Interviewer: The target is a DUF2087 domain-containing protein from Actinomycetota, possibly just one domain of it: MGTDDLRRAAEAQREVVRQRYFDQDGRLHTMPRKQSRKLAVLDLIAGRFIPGVHYLEVEVNRELIGLYDDYVSLRRALIDFGFMDRADGRYWRSGGTVEV

The starting design is a 90-residue minibinder: DPYTFNVFHFINLVLEFKDAIDAGKSDAERLKKFDRAATWFLQNSGKFPKNREEMLAKAEEALKLAGKDIRKALQLLVEIAIILYKNLQQ

Where do they meet?

Designer: Binder helix 1 lies against target helices carrying Leu6, Arg7, Ala10, Ser36, Arg37 and Asp43. Helix 4 covers the target's N-terminal end, and helix 2 reaches target loops at Gly82 and Ser94. All structures and outcomes here are computed predictions, not laboratory measurements. Each variant is compared with the baseline, the best design so far.

Interviewer: In helix 1, Leu15 rests against target Arg7, and Asp19 forms a salt bridge with it. What do L15Y and D19W do?

Designer: The pair is predicted to be severely damaging and is dropped. The binder cannot be placed reliably, so the new contacts are unknown. Two bulky rings may crowd this patch.

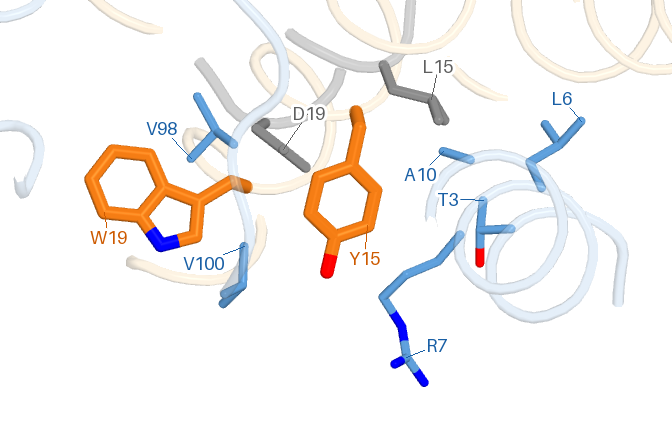
L15Y and D19W near target Leu6 and Arg7, with old side chains gray, new ones orange and target residues blue. Only one of the repeated predictions is pictured each time, with dashes for its possible hydrogen bonds; some don't hold up in repeat predictions, and the text doesn't count them.

Interviewer: Binder Lys18 touches target Thr3 and sits near the similarly charged Arg7. What about K18L?

Designer: It ranks about level, so the baseline stays. Leucine keeps the Thr3 contact, and the charge repulsion it removes probably costs little.

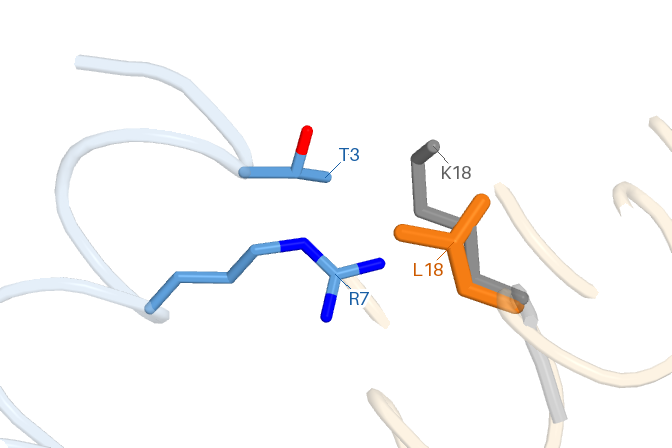
K18L beside target Thr3 and Arg7.

Interviewer: Tyr85 in helix 4 covers target Met1, Leu6 and Ala9. How does Y85F fare?

Designer: It ranks far lower, and tyrosine stays. The binder docks differently, with phenylalanine against target Ala9 and Ala10. The hydroxyl may help orient the ring, though no specific partner for it is evident.

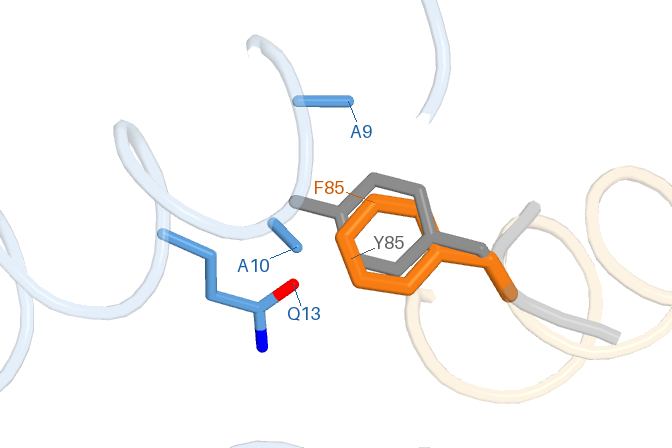
Y85F near target Ala9, Ala10 and Gln13, with the old binder laid onto the new pose.

Interviewer: Phe17 in helix 1 has no consistent target contact. And F17L?

Designer: It is predicted to be tolerated, without a gain worth keeping. Leucine also stays off the target, which may explain the indifference.

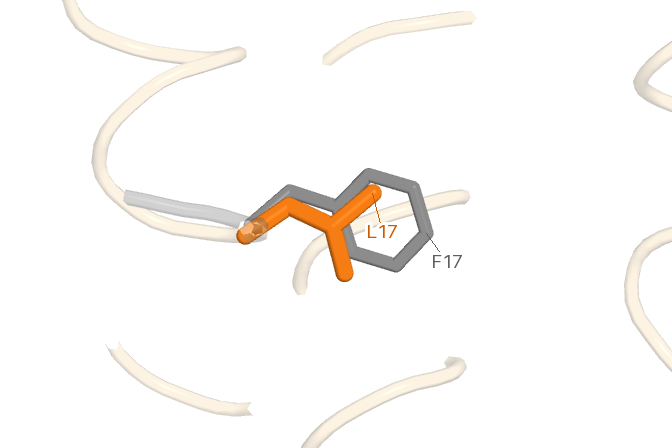
F17L, with no target residue close enough to draw.

Interviewer: In helix 1, Asn6 grazes target Ser36, while Phe8 lies over target Ala9, Ala10 and Gln13. What of N6H with F8I?

Designer: That variant is inferior by the score and is set aside. Histidine meets Ser36 more fully, and isoleucine keeps the same partners. A flat ring may cover the small alanines better, but either substitution could be responsible.

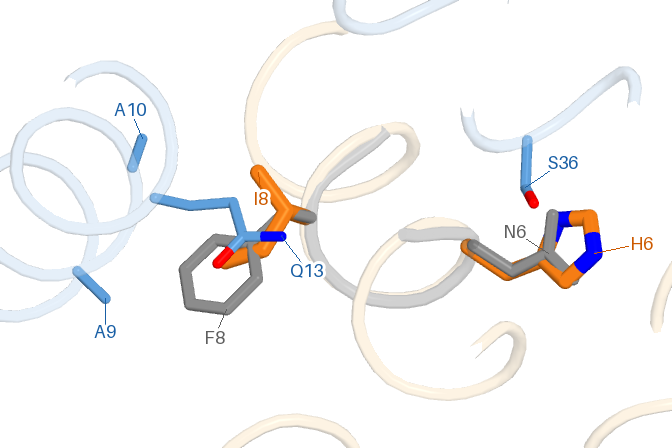
F8I and N6H with target Ala9, Ala10, Gln13 and Ser36.

Interviewer: Binder His9 touches target Leu39, and binder Asn12 hydrogen-bonds to target Asp43. What happens with H9Y and N12Y?

Designer: Together they are expected to reduce affinity sharply, so neither is kept. Tyr9 still touches Leu39, but Tyr12 trades the hydrogen bond for contact with target Ala10. That spot may suit a small polar group.

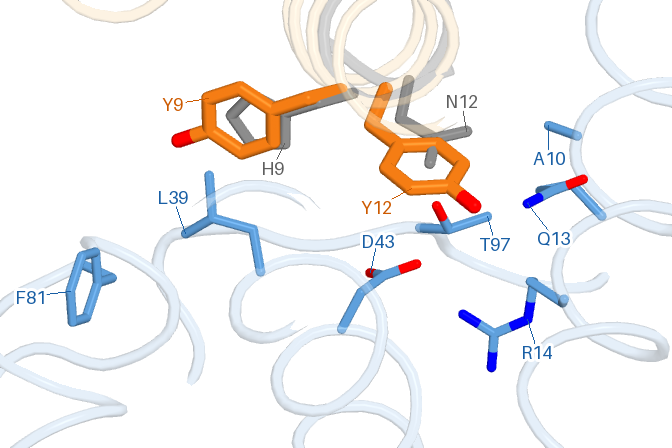
N12Y and H9Y near target Ala10, Leu39 and Asp43.

Interviewer: Pro2, at the start of helix 1, brushes target Ser36. Arg36 in helix 2 leans on target Gly82 and hydrogen-bonds to its backbone. How about P2K with R36K?

Designer: The ranking hardly moves, and the baseline stands. Lys2 only skims target Ser36 and Arg37. Lys36 retains the backbone bond, suggesting that either long, basic donor can serve.

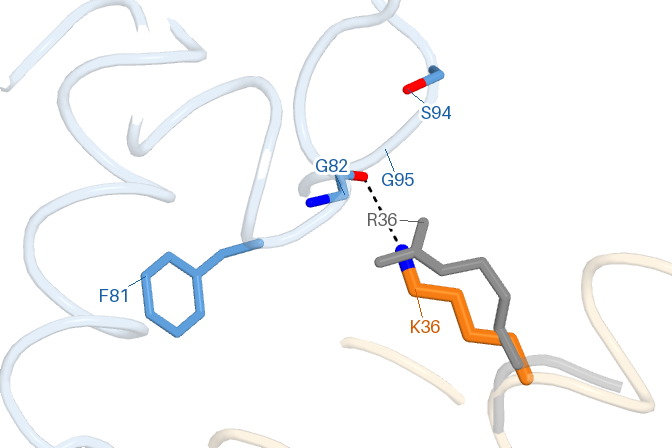
R36K beside target Gly82 and Ser94.

Interviewer: Back to binder Asn12 and its bond to target Asp43. What does N12H do alone?

Designer: It is computed to be unfavorable, so asparagine remains. Histidine bonds to target Thr97 instead. Both replacements at this position lose the Asp43 bond, which suggests the compact amide fits better than a ring.

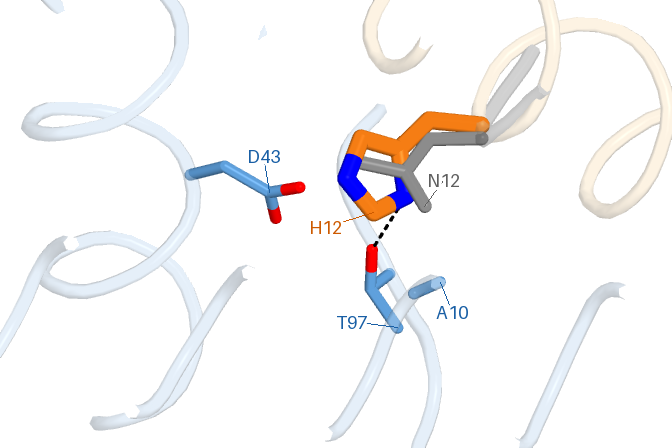
N12H among target Ala10, Asp43 and Thr97.

Interviewer: Phe5 in helix 1 nestles among target Val17, Ser36, Arg37 and Ala40. Asn51, in a binder loop, has no regular target partner. What about F5Y with N51S?

Designer: This variant ranks higher and becomes the baseline. Tyr5 has the same neighbors and Ser51 stays off the target, so the contacts don't explain the gain. A hydroxyl might suit this partly polar pocket, but neither substitution is isolated.

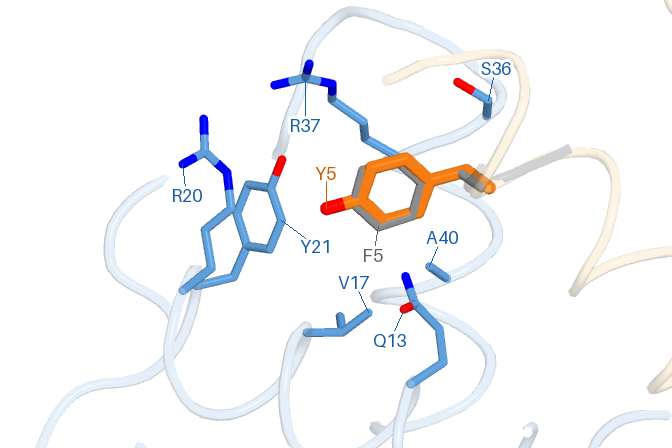
F5Y among target Val17, Ser36, Arg37 and Ala40.

Interviewer: Ile11 in helix 1 sits against target Leu6. Does I11L matter?

Designer: It is computed to be neutral and is not adopted. Leucine keeps that contact, plausibly because it matches isoleucine in size and hydrophobicity.

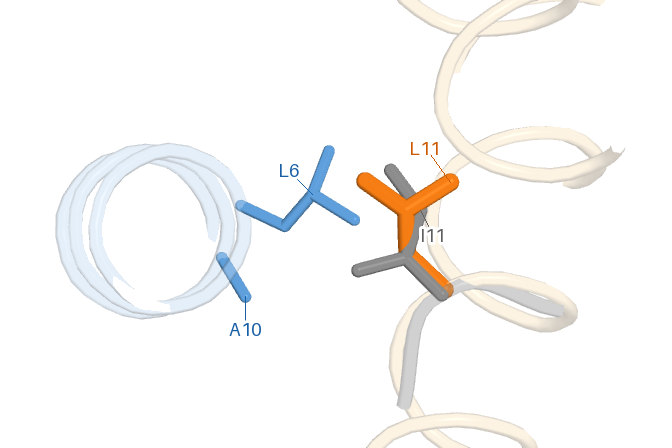
I11L beside target Leu6 and Ala10.

Interviewer: And I11W, at that same contact with target Leu6?

Designer: It is far inferior by the score, so isoleucine stays. No dependable docking emerges. Since leucine is tolerated, the indole is probably too large for the space.

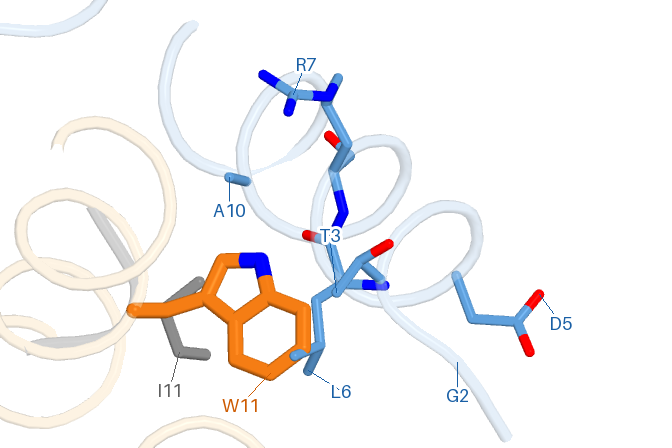
I11W near target Leu6, Arg7 and Ala10, with the variant laid onto the earlier design's pose.

Interviewer: Binder Pro2 still only brushes target Ser36. What does P2D bring?

Designer: It is expected to enhance affinity and joins the baseline. Asp2 lies against target Lys34, forms salt bridges with it and Arg37, and hydrogen-bonds to Ser36. A carboxylate likely complements this basic patch as proline and lysine cannot.

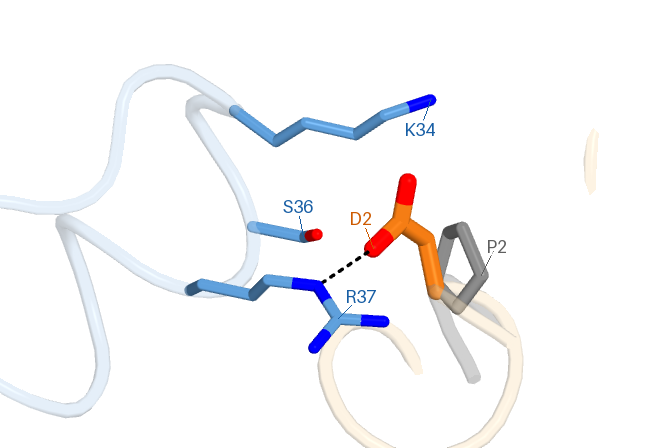
P2D with target Lys34, Ser36 and Arg37.

Interviewer: Trp40 in helix 2 lacks a lasting target contact, and Gln89 in helix 4 grazes target Met1. What about W40F with Q89I?

Designer: The pair is predicted to be advantageous, and both carry forward. Phe40 just reaches target Leu39, while Ile89 has no persistent target partner. Such faint contacts don't explain the improvement or show which substitution matters.

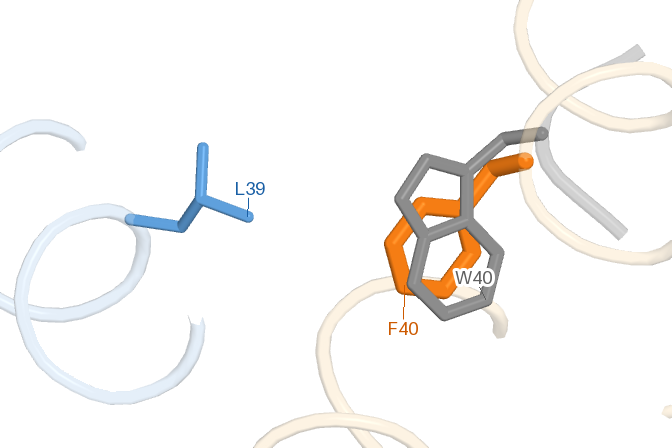
W40F near target Leu39.

Interviewer: Binder Asp2 engages target Lys34, Ser36 and Arg37, and Lys86 in helix 4 touches target Met1. How do D2Y and K86V fare?

Designer: They rank lower and are discarded. Val86 still touches Met1. Tyr2 rests against Lys34 and Arg37 without the salt bridges or the Ser36 bond. Losing those is the likelier cause, though valine may contribute.

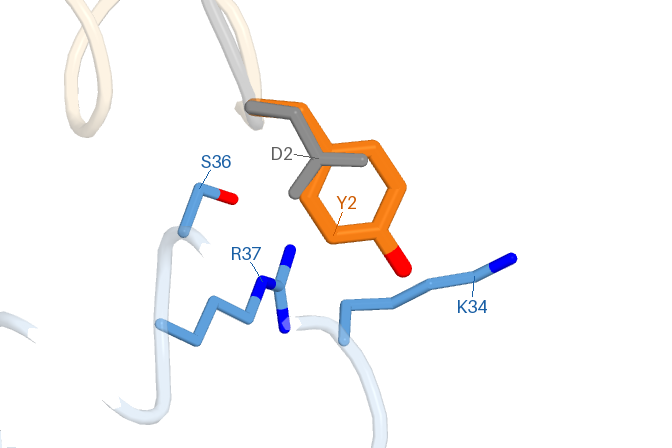
D2Y with target Lys34, Ser36 and Arg37.

Interviewer: Binder Asp19 has its salt bridge to target Arg7. What follows from D19L?

Designer: Predicted affinity is about unchanged, so the baseline holds. Leucine meets target Val98, while binder Asn12 gains a hydrogen bond to target Arg14, and binder Glu16 shifts its bond from the backbone of target Gly96 to that of Val98. Either these compensate or the salt bridge contributes little.

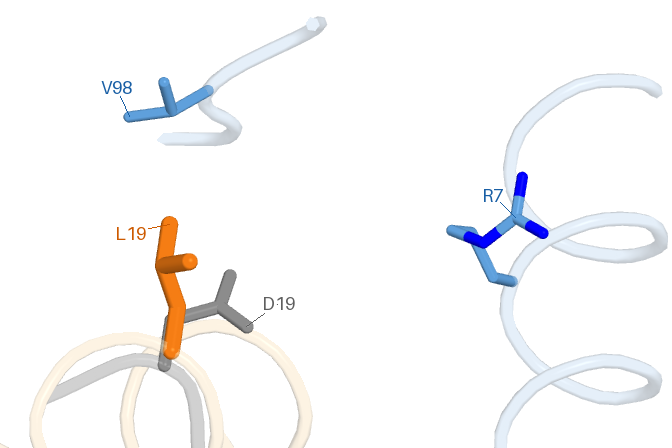
D19L with target Arg7 and Val98.

Interviewer: Binder Arg36 now bonds to the backbone of target Gly82 and Ser94, and binder Phe40 skims target Leu39. What of R36D with F40I?

Designer: The combination is computed to be unfavorable and is left behind. Neither new residue holds a target contact. Aspartate's short side chain cannot donate hydrogen bonds as arginine and lysine do, which may explain the loss, though F40I could share the blame.

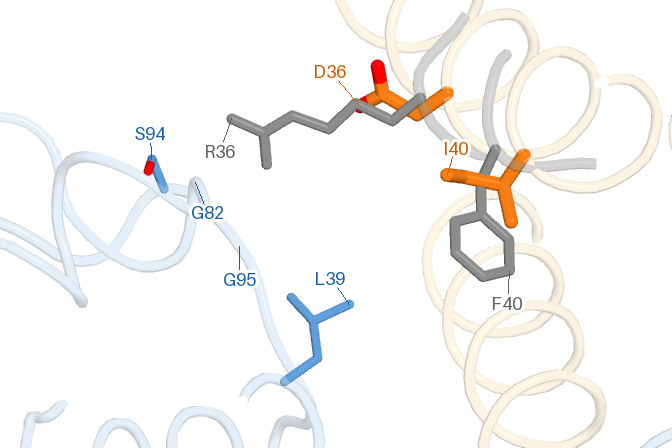
R36D and F40I near target Leu39, Gly82 and Ser94.

Interviewer: Binder Tyr5 sits against target Ser36, Arg37 and Ala40, and binder Phe8 against target Ala9, Ala10 and Gln13. What about Y5W with F8Q?

Designer: They are predicted to be strongly damaging, and neither is retained. Trp5 keeps those partners and adds target Gln13 and Val17, but Gln8 keeps only Gln13. Uncovering the alanines may be costly, or tryptophan may be too bulky.

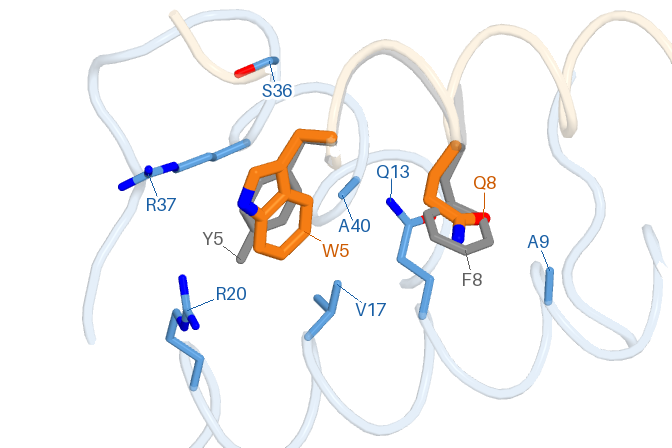
Y5W and F8Q among target Ala9, Gln13, Val17 and Arg37.

Interviewer: Which design is best overall?

Designer: The one carrying P2D, F5Y, W40F, N51S and Q89I. It ranks far higher than the start, and its interface is predicted with confidence. Its sequence is: DDYTYNVFHFINLVLEFKDAIDAGKSDAERLKKFDRAATFFLQNSGKFPKSREEMLAKAEEALKLAGKDIRKALQLLVEIAIILYKNLIQ

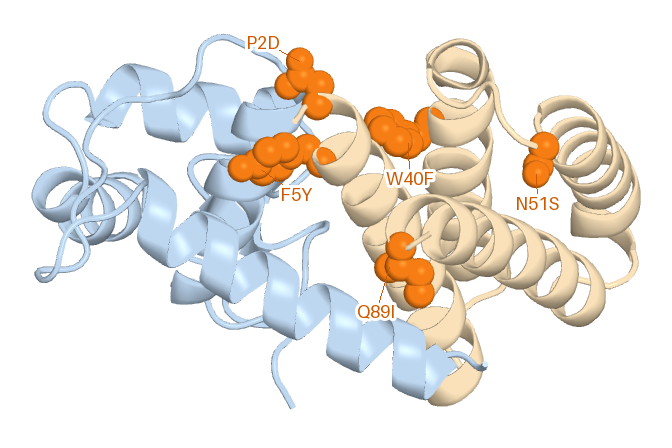
The final complex, with the target pale blue, the binder pale orange and side chains that differ from the start as orange spheres.

Interviewer: What does this target want from a binder?

Designer: The predictions favor an interface led by helix 1. That means an acidic residue at binder position 2 facing target Lys34 and Arg37, tyrosine or phenylalanine at 5, phenylalanine at 8 over the target's alanines, and a medium aliphatic side chain at 11 against target Leu6. Asparagine is preferred to the rings tried at 12, although its bond to target Asp43 is not a steady feature of the final model.

Elsewhere, they favor tyrosine at binder position 85 and a long, basic donor at 36 for the target's loop backbone. Binder positions 17, 18 and 19 each accept leucine. Tyr5 with Ser51, and Phe40 with Ile89, are supported as gains only in pairs.

The predictions argue against tryptophan at 11 and against removing the hydroxyl at 85. Less certainly, since those substitutions come paired with others, they also discourage bulky rings at 15 and 19 together, an acid at 36, and giving up the ring at 8 or the negative charge at 2.